Sequence edits in a nanobody designed against a DUF3833 domain-containing protein

The target is a DUF3833 domain-containing protein from Alphaproteobacteria.

Target sequence: MKLEDFADKEPKFVLEEFFSGTLRGYGMTIGRLGGFQNRFTIDARGRFDASANVLSLTEDYFFDDGHSDTLTWTILKRSENRYEGRETLIDGTAEGEQSGCAFRWQYSRDVPDADGSKTRFGFDDWFILHDERHMSVHASLTKLGVEVAKLEAFYERVG

Starting nanobody, numbered sequentially along the chain: QVQLVESGGGLVQAGGSLRLSCAASGFSISRLDAYWYRQAPGKEREWVAAISTNGGTTRYADSVKGRFTISRDNAKNTVYLQMNSLKPEDTAVYYCNVEGFLTIFPFLDYWGQGTQVTVSA

Folding the sequences together gives this model.
């Protein structure tokens, strides 16, 4: 997929508009062999400070085996269609770009394995807006540049 | 605590068979993809076979297709490699690997210590 493919597609995705307020998501991860790996729901809450051009977004993940994770993003709107973000578990900055109904979010992190060694993982997330309240996510997860999993999710604005 | 332990290696004559086992302890492999790799002396580690979480998908390197079969028994927390029609070029240390996302961010990537397979002419 390329951002240019969505340039004339409506509705226009505005990250801080969709993620302001309360959201619910649900999705799964799929291994590179096409097998189901994990399933989850997300409770998300975002707030955009227009004076600072900063979106604060908290995502609480709940997995069907009972464990949970929390991501806390700080996302700076750099221009009409460009964003930068930080999260406590990523290295450096995440980069975002919007075009039409699509938004592409890319970042990397070093992830500890069972031995305590760290492996570089890449994340290439595509957000596709369907209407003001519904968005699909398609993400590619790489290990040392090779895709090892996909994530499919959907978000719904609830408030 | 968390371990993968390979067994079943040894010395075998060309044309023979071996069955390797990879037993996991301290965690469940049922939602993880499983792999066998091998490394001959002086060579890079190479992929041999892969099996999906439920066993519905298997893949093999061209060099072993039709001779090797990967399988898993999630109730026994174990992955297997049946090696038939062995050739001297199959001589290597064989490694078991499991990987997958059990949470969104800790990607799990566990390796065993390996088991030696030696195929004599």
């Amino acid at each position: 997929m390329k951002l240019e493919d969505f340039a004339d597609k409506e509705p226009k995705f505005v990250l801080e508009e969709f993620f302001s307020g309360t959201l619910r998501g649900y999705g799964m991860t799929i291994g590179r062999l096409g097998g189901f790996q994990n399933r989850f729901t997300i409770d998300a809450r975002g707030r955009f400070d227009a004076s600072a051009n900063v979106l604060s977004l908290t995502e609480d993940y709940f997995f069907d085996d009972g464990h949970s994770d929390t991501l806390t993003w700080t996302i700076l709107k750099r221009s009409e269609n460009r964003y930068e973000g930080r999260e406590t578990l990523i290295d450096g900055t995440a980069e975002g770009e919007q075009s039409g109904c699509a938004f592409r979010w890319q970042y990397s992190r070093d992830v500890p394995d069972a031995d305590g060694s760290k492996t570089r993982f890449g994340f290439d997330d595509w957000f596709i807006l369907h209407d003001e309240r519904h968005m699909s996510v398609h993400a590619s997860l790489t290990k040392l540049g090779v895709e090892v999993a996909k994530l499919e999710a959907f978000y719904e604005r609830v408030g | 605590q968390v371990q993968l332990v390979e067994s079943g290696g040894g010395l075998v004559q060309a044309g023979g068979s071996l069955r390797l086992s990879c037993a996991a302890s301290g965690f469940s492999i049922s939602r993880l993809d499983a792999y066998w790799y091998r490394q001959a002396p002086g060579k890079e580690r190479e992929w041999v076979a892969a099996i999906s979480t439920n066993g519905g998908t298997t893949r093999y390197a061209d060099s072993v297709k039709g001779r090797f079969t990967i399988s898993r028994d999630n109730a026994k927390n174990t992955v297997y490699l049946q090696m038939n029609s062995l050739k001297p070029e199959d001589t290597a240390v064989y490694y078991c690997n499991v990987e997958g996302f059990l949470t969104i961010f800790p990607f799990l990537d566990y390796w065993g210590q390996g088991t030696q397979v030696t195929v004599s002419a």

Every structure here is a prediction, and each effect comes from comparing computed interfaces, with nothing measured.

Step 1. The first edit is Pro106Ile, in the binder's CDR3 loop, where the proline has no steady contact with the target. The result is a predicted gain, and this variant becomes the parent sequence, the best design so far, on which later edits are made. Ile106 finds no steady partner either, but binder Leu102 now rests against target His67, and binder Phe105 reaches target Tyr61 and Asp69. Proline restricts the backbone, so removing it may let the neighboring residues settle more closely.

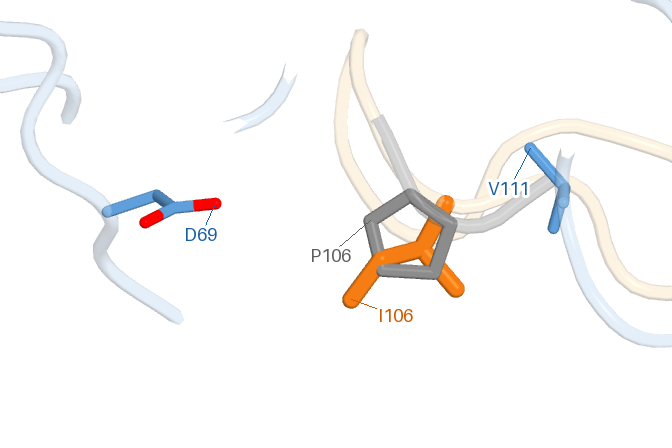
Pro106Ile near target Asp69 and Val111, with the old side chain in gray, the new one in orange and target residues in blue. Dashes in these pictures mark polar contacts in a single prediction; the discussion ignores those that don't recur across predictions.

Step 2. Ile104Leu changes a CDR3 residue that lies against Tyr61 and Phe63 in the target's strands. The calculation disfavors it, and the parent sequence stands. Leu104 keeps target Tyr61 and adds Phe40 and Leu151 but gives up Phe63, while binder Phe105 picks up target Phe123. Both side chains are hydrophobic and equal in size, so the cost may lie in how the shifted branch fits this particular loop arrangement.

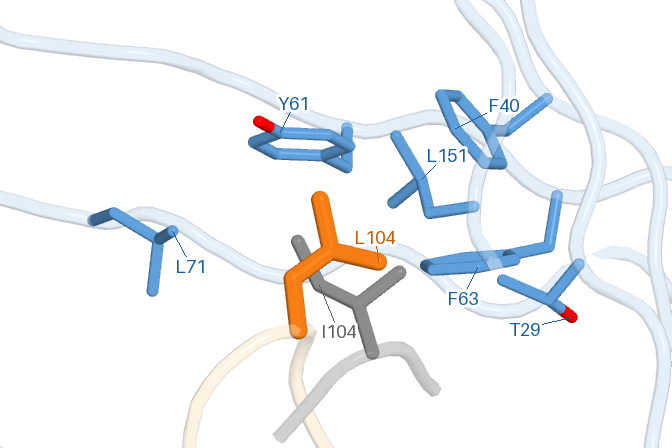
Ile104Leu among target Phe40, Tyr61, Phe63 and Leu151.

Step 3. Leu102Gly removes a CDR3 side chain that contacts target His67, at a position whose backbone hydrogen-bonds to target Asn38. A predicted loss follows, and the edit is dropped. Gly102 only grazes target Asp69, and the binder shifts its pose. Binder Arg31 moves from target Gln37 to Asn38 and His67, while binder Ser52 and Thr103 lose target Leu33 and Phe63, respectively. Glycine offers no side chain and much backbone freedom, which probably leaves the loop less firmly seated.

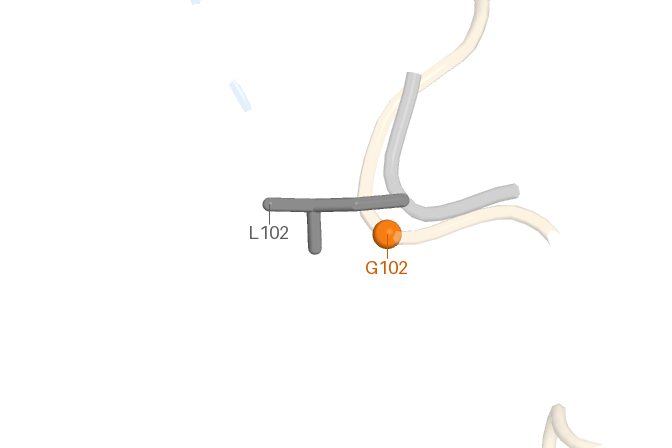
Leu102Gly, with the old binder laid onto the new pose and no target residue near enough to be drawn.

Step 4. In CDR2, Ile51Val shortens a residue that only brushes target Leu33. The calculation finds essentially no difference, so the parent sequence keeps isoleucine. Val51 makes the same marginal contact, suggesting that the methyl group removed contributes little to the interface.

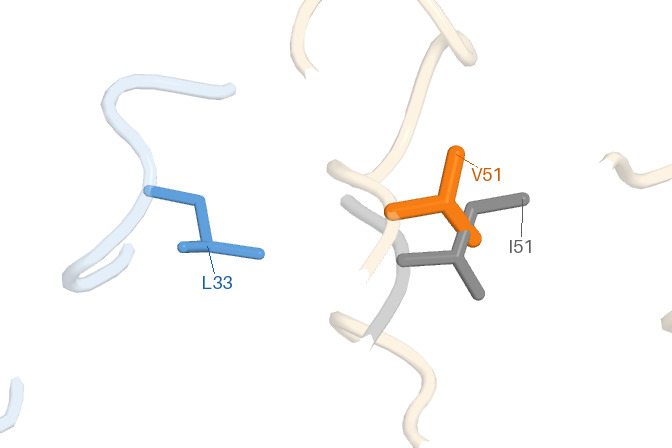
Ile51Val beside target Leu33.

Step 5. Arg31Leu + Thr57Trp + Phe101Val + Leu102Glu alters all three CDRs. In the parent sequence, Arg31 lies against target Phe36 and Gln37, and Thr57 hydrogen-bonds to the backbone of target Leu33. Phe101 contacts target Leu141, Val148 and Ala149 and bonds through its backbone to Gln37, while Leu102 engages target Asn38 and His67. The combination is disfavored by the calculation and is set aside. In a shifted pose, Leu31 meets target Asn38, Asp65 and His67, and Trp57 covers target Gly35 and Phe36. Val101 keeps the backbone bond but trades the hydrophobic patch for target Thr29, and Glu102 makes only glancing contacts. Poorer CDR3 packing is a plausible cause, although this step cannot separate the edits.

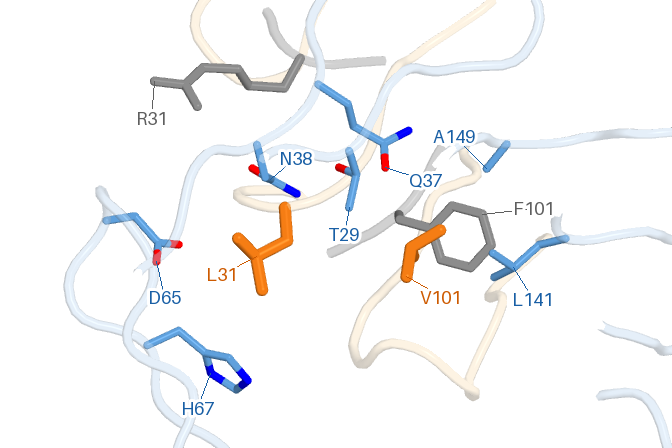
Phe101Val and Arg31Leu with target Thr29, Gln37, Asn38, Asp65, His67, Leu141 and Ala149.

Step 6. Thr103Ile replaces a small, polar CDR3 residue that sits against target Phe63 and His67. The predicted loss is large, and threonine stays. The variant cannot be placed on the target with confidence, so its contacts offer no explanation. In the starting design, Thr103 also hydrogen-bonds to target Asp69, which hints that this spot suits a compact side chain with a hydroxyl group.

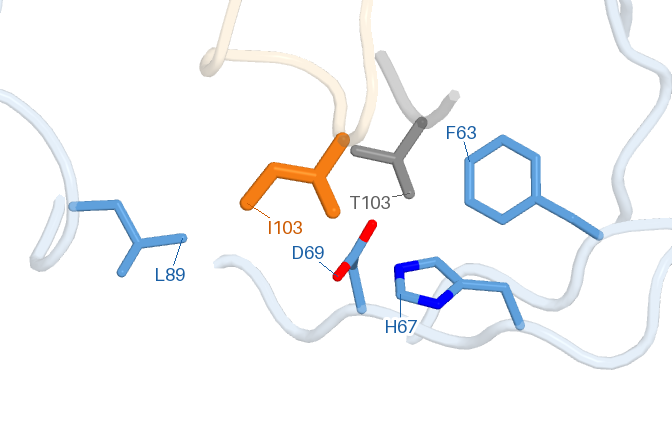
Thr103Ile near target Phe63, His67, Asp69 and Leu89.

Step 7. Next comes Ser28Thr + Phe101Trp + Leu102Gly + Ile104Leu. Ser28, in CDR1, has no steady partner. Phe101 occupies the target's Leu141, Val148 and Ala149 patch, Leu102 meets target Asn38 and His67, and Ile104 touches target Tyr61 and Phe63. Together the edits give a predicted loss, and none is kept. Thr28 remains unengaged, while Trp101 spreads across target Thr29, Phe123, Leu141, Ala149, Lys150 and Leu151 and hydrogen-bonds to the Lys150 backbone. Gly102 scarcely reaches the target, Leu104 exchanges target Phe63 for Leu151, and binder Phe105 loses target Tyr61. The glycine and leucine edits are each disfavored alone on this parent sequence, so the tryptophan's own effect is unknown.

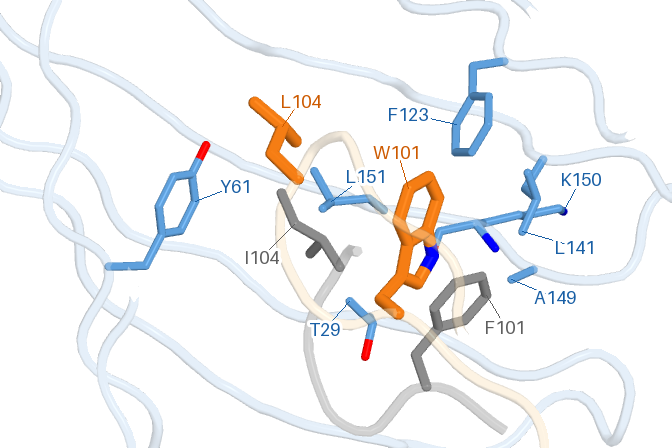
Phe101Trp and Ile104Leu with target Thr29, Tyr61, Phe123, Leu141, Ala149, Lys150 and Leu151.

Step 8. Glu99Phe puts an aromatic ring in place of a CDR3 carboxylate that forms a salt bridge with target Arg32. The calculation strongly disfavors the edit, and it is discarded. No reliable bound arrangement emerges. Glu99 also pairs with target Lys143 in the starting design, so the likely problem is a bulky, uncharged group where positive target residues need an acidic partner.

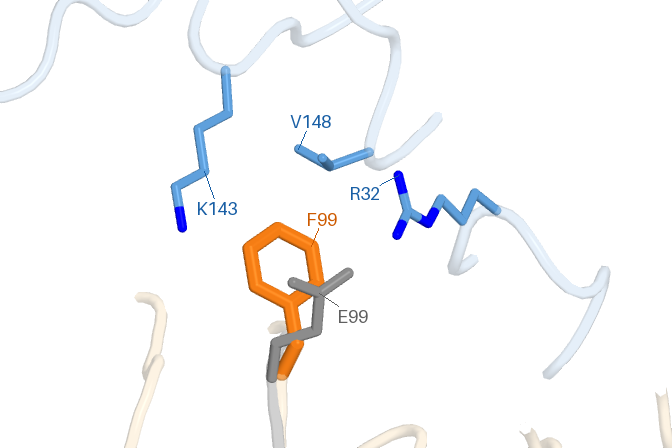
Glu99Phe near target Arg32, Lys143 and Val148, with the variant laid onto the earlier design's pose.

Step 9. Leu102Ile returns to the CDR3 residue that touches target His67 and bonds through its backbone to target Asn38. This edit is favored by the calculation and enters the parent sequence. Ile102 has the same partners, so the contacts do not explain the gain. One possibility is that branching next to the backbone steadies the loop, consistent with the loss predicted for flexible glycine.

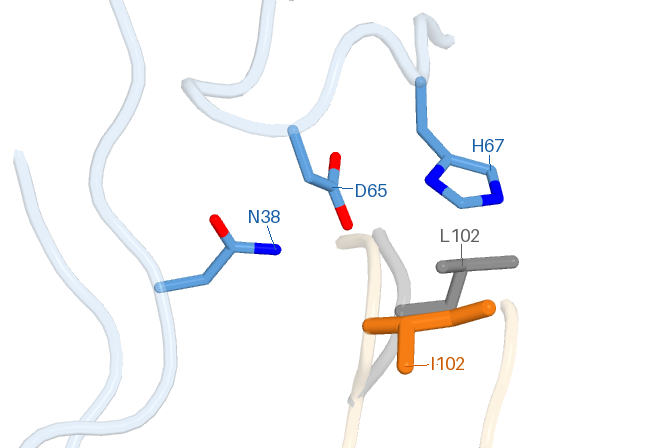
Leu102Ile beside target Asn38, Asp65 and His67.

Step 10. Ile106Leu acts on a CDR3 residue that still lacks a steady target contact. It brings a predicted loss, leaving the parent sequence unchanged. Leu106 reaches target Asp113, binder Phe107 forms a backbone hydrogen bond with target Pro112, and binder Leu108 meets target Ala114. However, binder Phe101 loses target Val148 and binder Phe107 loses target Lys143. The loop appears to lean toward one part of the site at the expense of another, a poor exchange in this sequence.

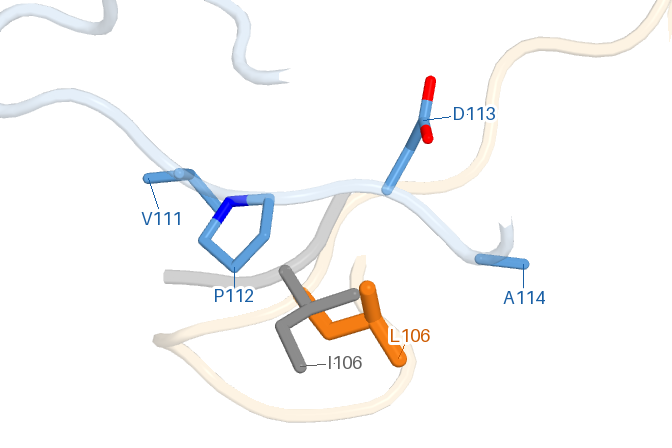
Ile106Leu alongside target Val111, Pro112, Asp113 and Ala114.

Step 11. Thr53Met changes a CDR2 residue that hydrogen-bonds to the backbone of target Phe36. The outcome is a large predicted loss, and the edit goes no further. Met53 lies against target Gln37 without that bond. Binder Tyr35 loses its hydrogen bond to target Arg32, and binder Ser52 and Thr57 both let go of target Leu33. Added CDR3 contacts with target Thr29, Leu141 and Leu151 do not compensate. The short, polar threonine probably helps hold CDR2 against this target loop in a way that methionine cannot.

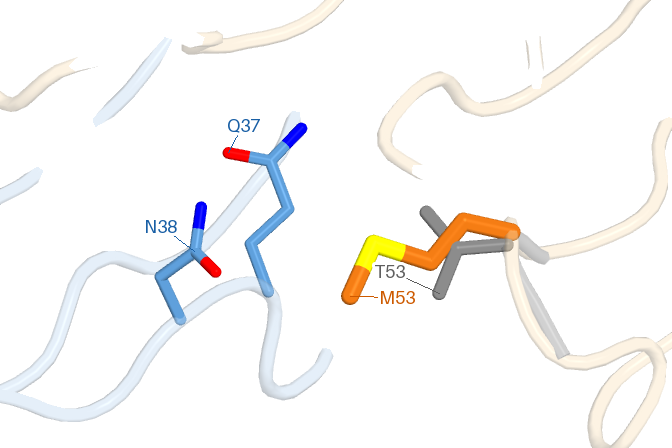
Thr53Met near target Gln37 and Asn38, with the old binder laid onto the new pose.

Step 12. Phe107Arg replaces a CDR3 ring that rests on target Phe121, Lys143 and Val148. It is strongly disfavored by the calculation, so phenylalanine remains. Arg107 still touches target Phe121 but brings its positive charge close to that of Lys143. Binder Phe101 also loses target Val148, and binder Thr103 loses a hydrogen bond to target Asp69. Charge repulsion and the loss of aromatic packing are both likely to contribute.

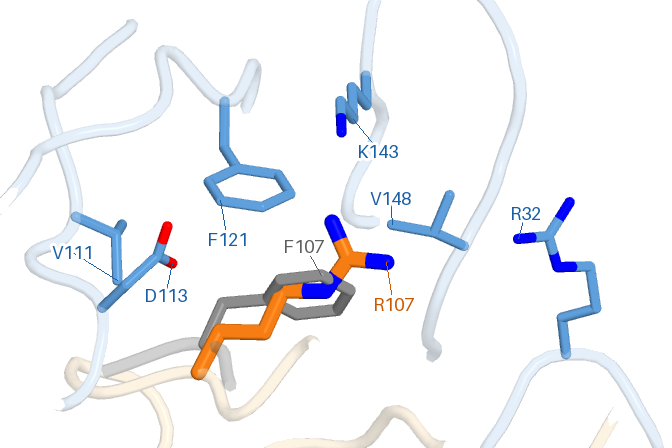
Phe107Arg among target Arg32, Phe121, Lys143 and Val148.

Step 13. Phe101Leu exchanges a ring for a smaller aliphatic group in CDR3, where Phe101 now contacts target Phe121, Leu141, Val148 and Ala149. The calculation predicts a loss, and the parent sequence is retained. Leu101 keeps target Leu141 and Ala149, adds Thr29 and bonds through its backbone to Gln37, but misses Phe121 and Val148. Binder Arg31 and Thr57 lose their hydrogen bonds to target Asn38 and Leu33, respectively. Leucine has suitable chemistry but seems too small to span the patch.

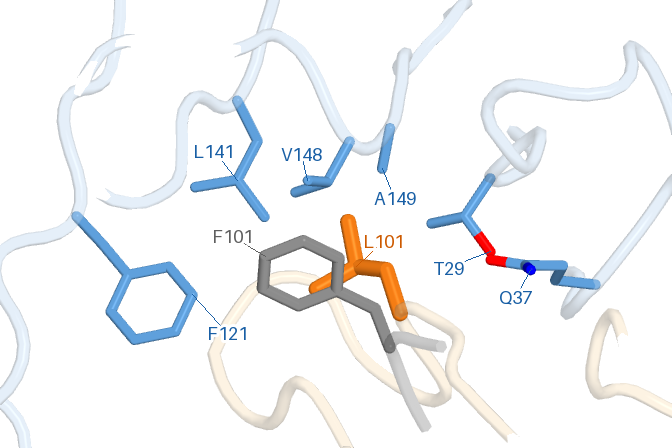
Phe101Leu with target Thr29, Gln37, Phe121, Leu141, Val148 and Ala149.

Step 14. Phe101Val places a still shorter side chain at the position that touches target Phe121, Leu141, Val148 and Ala149. This too is disfavored by the calculation and left behind. Val101 reaches none of those residues, having only target Thr29 and the backbone bond to Gln37, and binder Thr57 again loses its bond to target Leu33. The result supports the idea that reach matters here, and shows that this edit from step 5 can be costly alone.

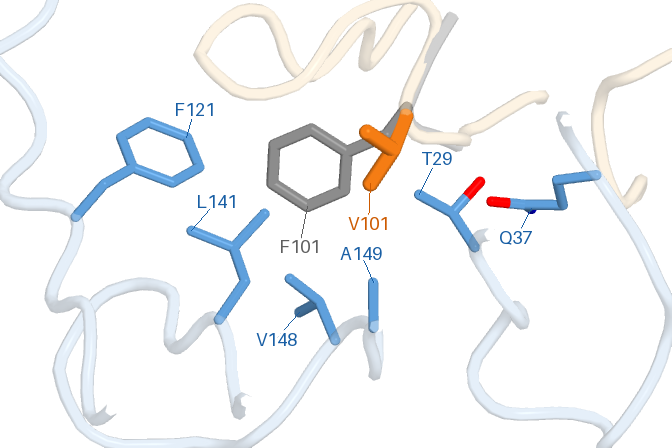
Phe101Val with target Thr29, Gln37, Phe121, Leu141, Val148 and Ala149.

Step 15. Phe101Asp substitutes a carboxylate for the ring lying on the same target patch. Here the predicted loss is large, and Phe101 is kept. Of the patch residues, Asp101 touches only target Leu141, though its backbone bonds to Gln37. Binder Ile104 also loses target Phe63. Aspartate is short and is costly to remove from water into nonpolar surroundings, which may explain why it fares worse than leucine or valine.

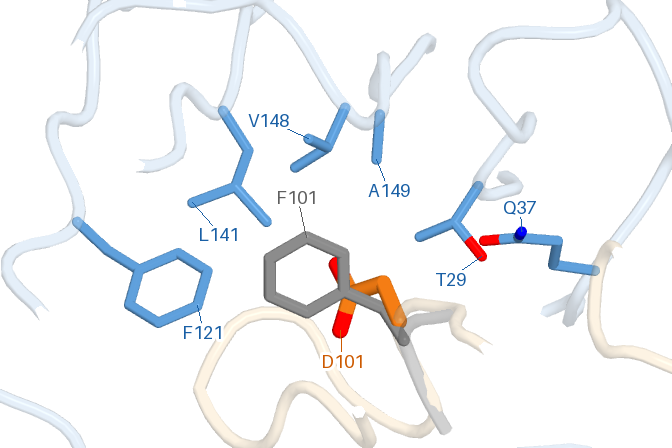
Phe101Asp with target Thr29, Gln37, Phe121, Leu141, Val148 and Ala149.

Step 16. Asn54Asp + Ile104Leu + Phe107Tyr + Tyr110Val combines a CDR2 edit with three in CDR3. Asn54 and Tyr110 have no steady target contacts. Ile104 touches target Tyr61 and Phe63, and Phe107 touches target Phe121, Lys143 and Val148. The set yields a predicted gain, and all four edits pass into the parent sequence. Asp54 and Val110 stay unengaged. Leu104 now keeps both aromatic partners, adds target Thr29, Phe40 and Leu151, and bonds through its backbone to target Arg109. Tyr107 retains target Phe121 and Lys143 and makes a backbone hydrogen bond with Pro112. Binder Glu99 switches its salt bridge from target Arg32 to Lys143, while binder Asp33 gains a bond to the Arg32 backbone and binder Tyr35 loses its bond to that residue. CDR3 seems better seated, but no single edit can be credited. The contrast with step 2 suggests that the fit of Leu104 depends on the rest of the sequence.

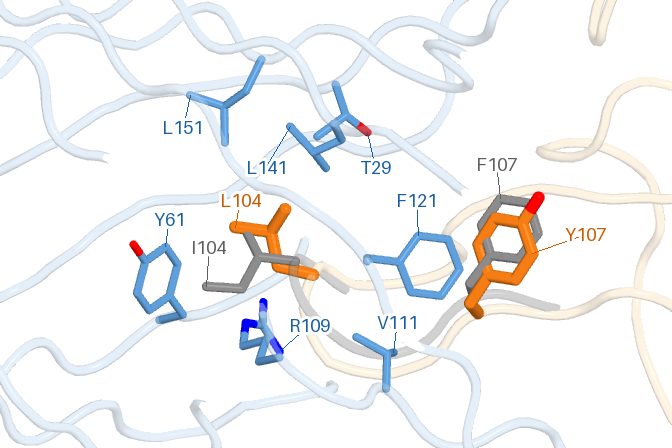
Ile104Leu and Phe107Tyr with target Thr29, Tyr61, Arg109, Val111, Phe121, Leu141 and Leu151.

Step 17. Ile106Leu is now made on the new parent sequence, in which Ile106 only skims target His67, Val111 and Pro112. The calculation favors it, and it is carried forward. Leu106 contacts target Asp113, as in step 10, but this time no other contacts are lost. Binder Tyr107 already bonds to target Pro112, so the loop may be positioned to accept leucine without a costly rearrangement.

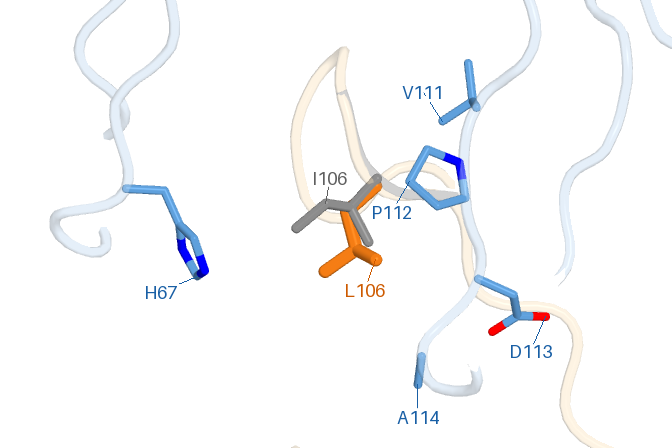
Ile106Leu alongside target His67, Val111, Pro112, Asp113 and Ala114.

The best design carries Asn54Asp + Leu102Ile + Ile104Leu + Pro106Leu + Phe107Tyr + Tyr110Val. It shows a large predicted gain over the start, and its interface is modelled with confidence.

Final nanobody: QVQLVESGGGLVQAGGSLRLSCAASGFSISRLDAYWYRQAPGKEREWVAAISTDGGTTRYADSVKGRFTISRDNAKNTVYLQMNSLKPEDTAVYYCNVEGFITLFLYLDVWGQGTQVTVSA

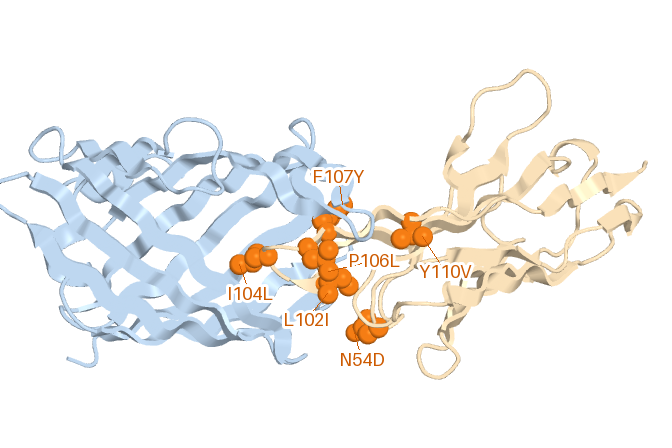
The whole final complex, with the target in pale blue, the binder in pale orange and the side chains that differ from the start as orange spheres.

For this target, the predictions favor a largely hydrophobic CDR3 laid against the strands. Binder position 101 does best with phenylalanine, covering target Val111, Phe121, Leu141 and Ala149. Position 104 suits a branched aliphatic residue near target Tyr61 and Phe63, with the unedited binder Phe105 packed alongside. Position 107 suits an uncharged aromatic ring against target Phe121. Isoleucine is preferred at 102, although it has no steady contact in the final model. At 104 and 106, the choice between leucine and isoleucine depends on the surrounding sequence.

The predictions also favor keeping an acid at binder position 99 near target Arg32 and Lys143, threonine at 103 beside target Phe63 and His67, and threonine at 53 for its bond to the target Phe36 backbone. In the final model, binder Asp109 adds a salt bridge to target Lys143, while binder Asp33, Ser52 and Thr57 hold the target loop around Leu33. The calculations argue against smaller or acidic side chains at 101, glycine at 102, proline at 106, a positive charge at 107, and larger nonpolar replacements at 53, 99 and 103.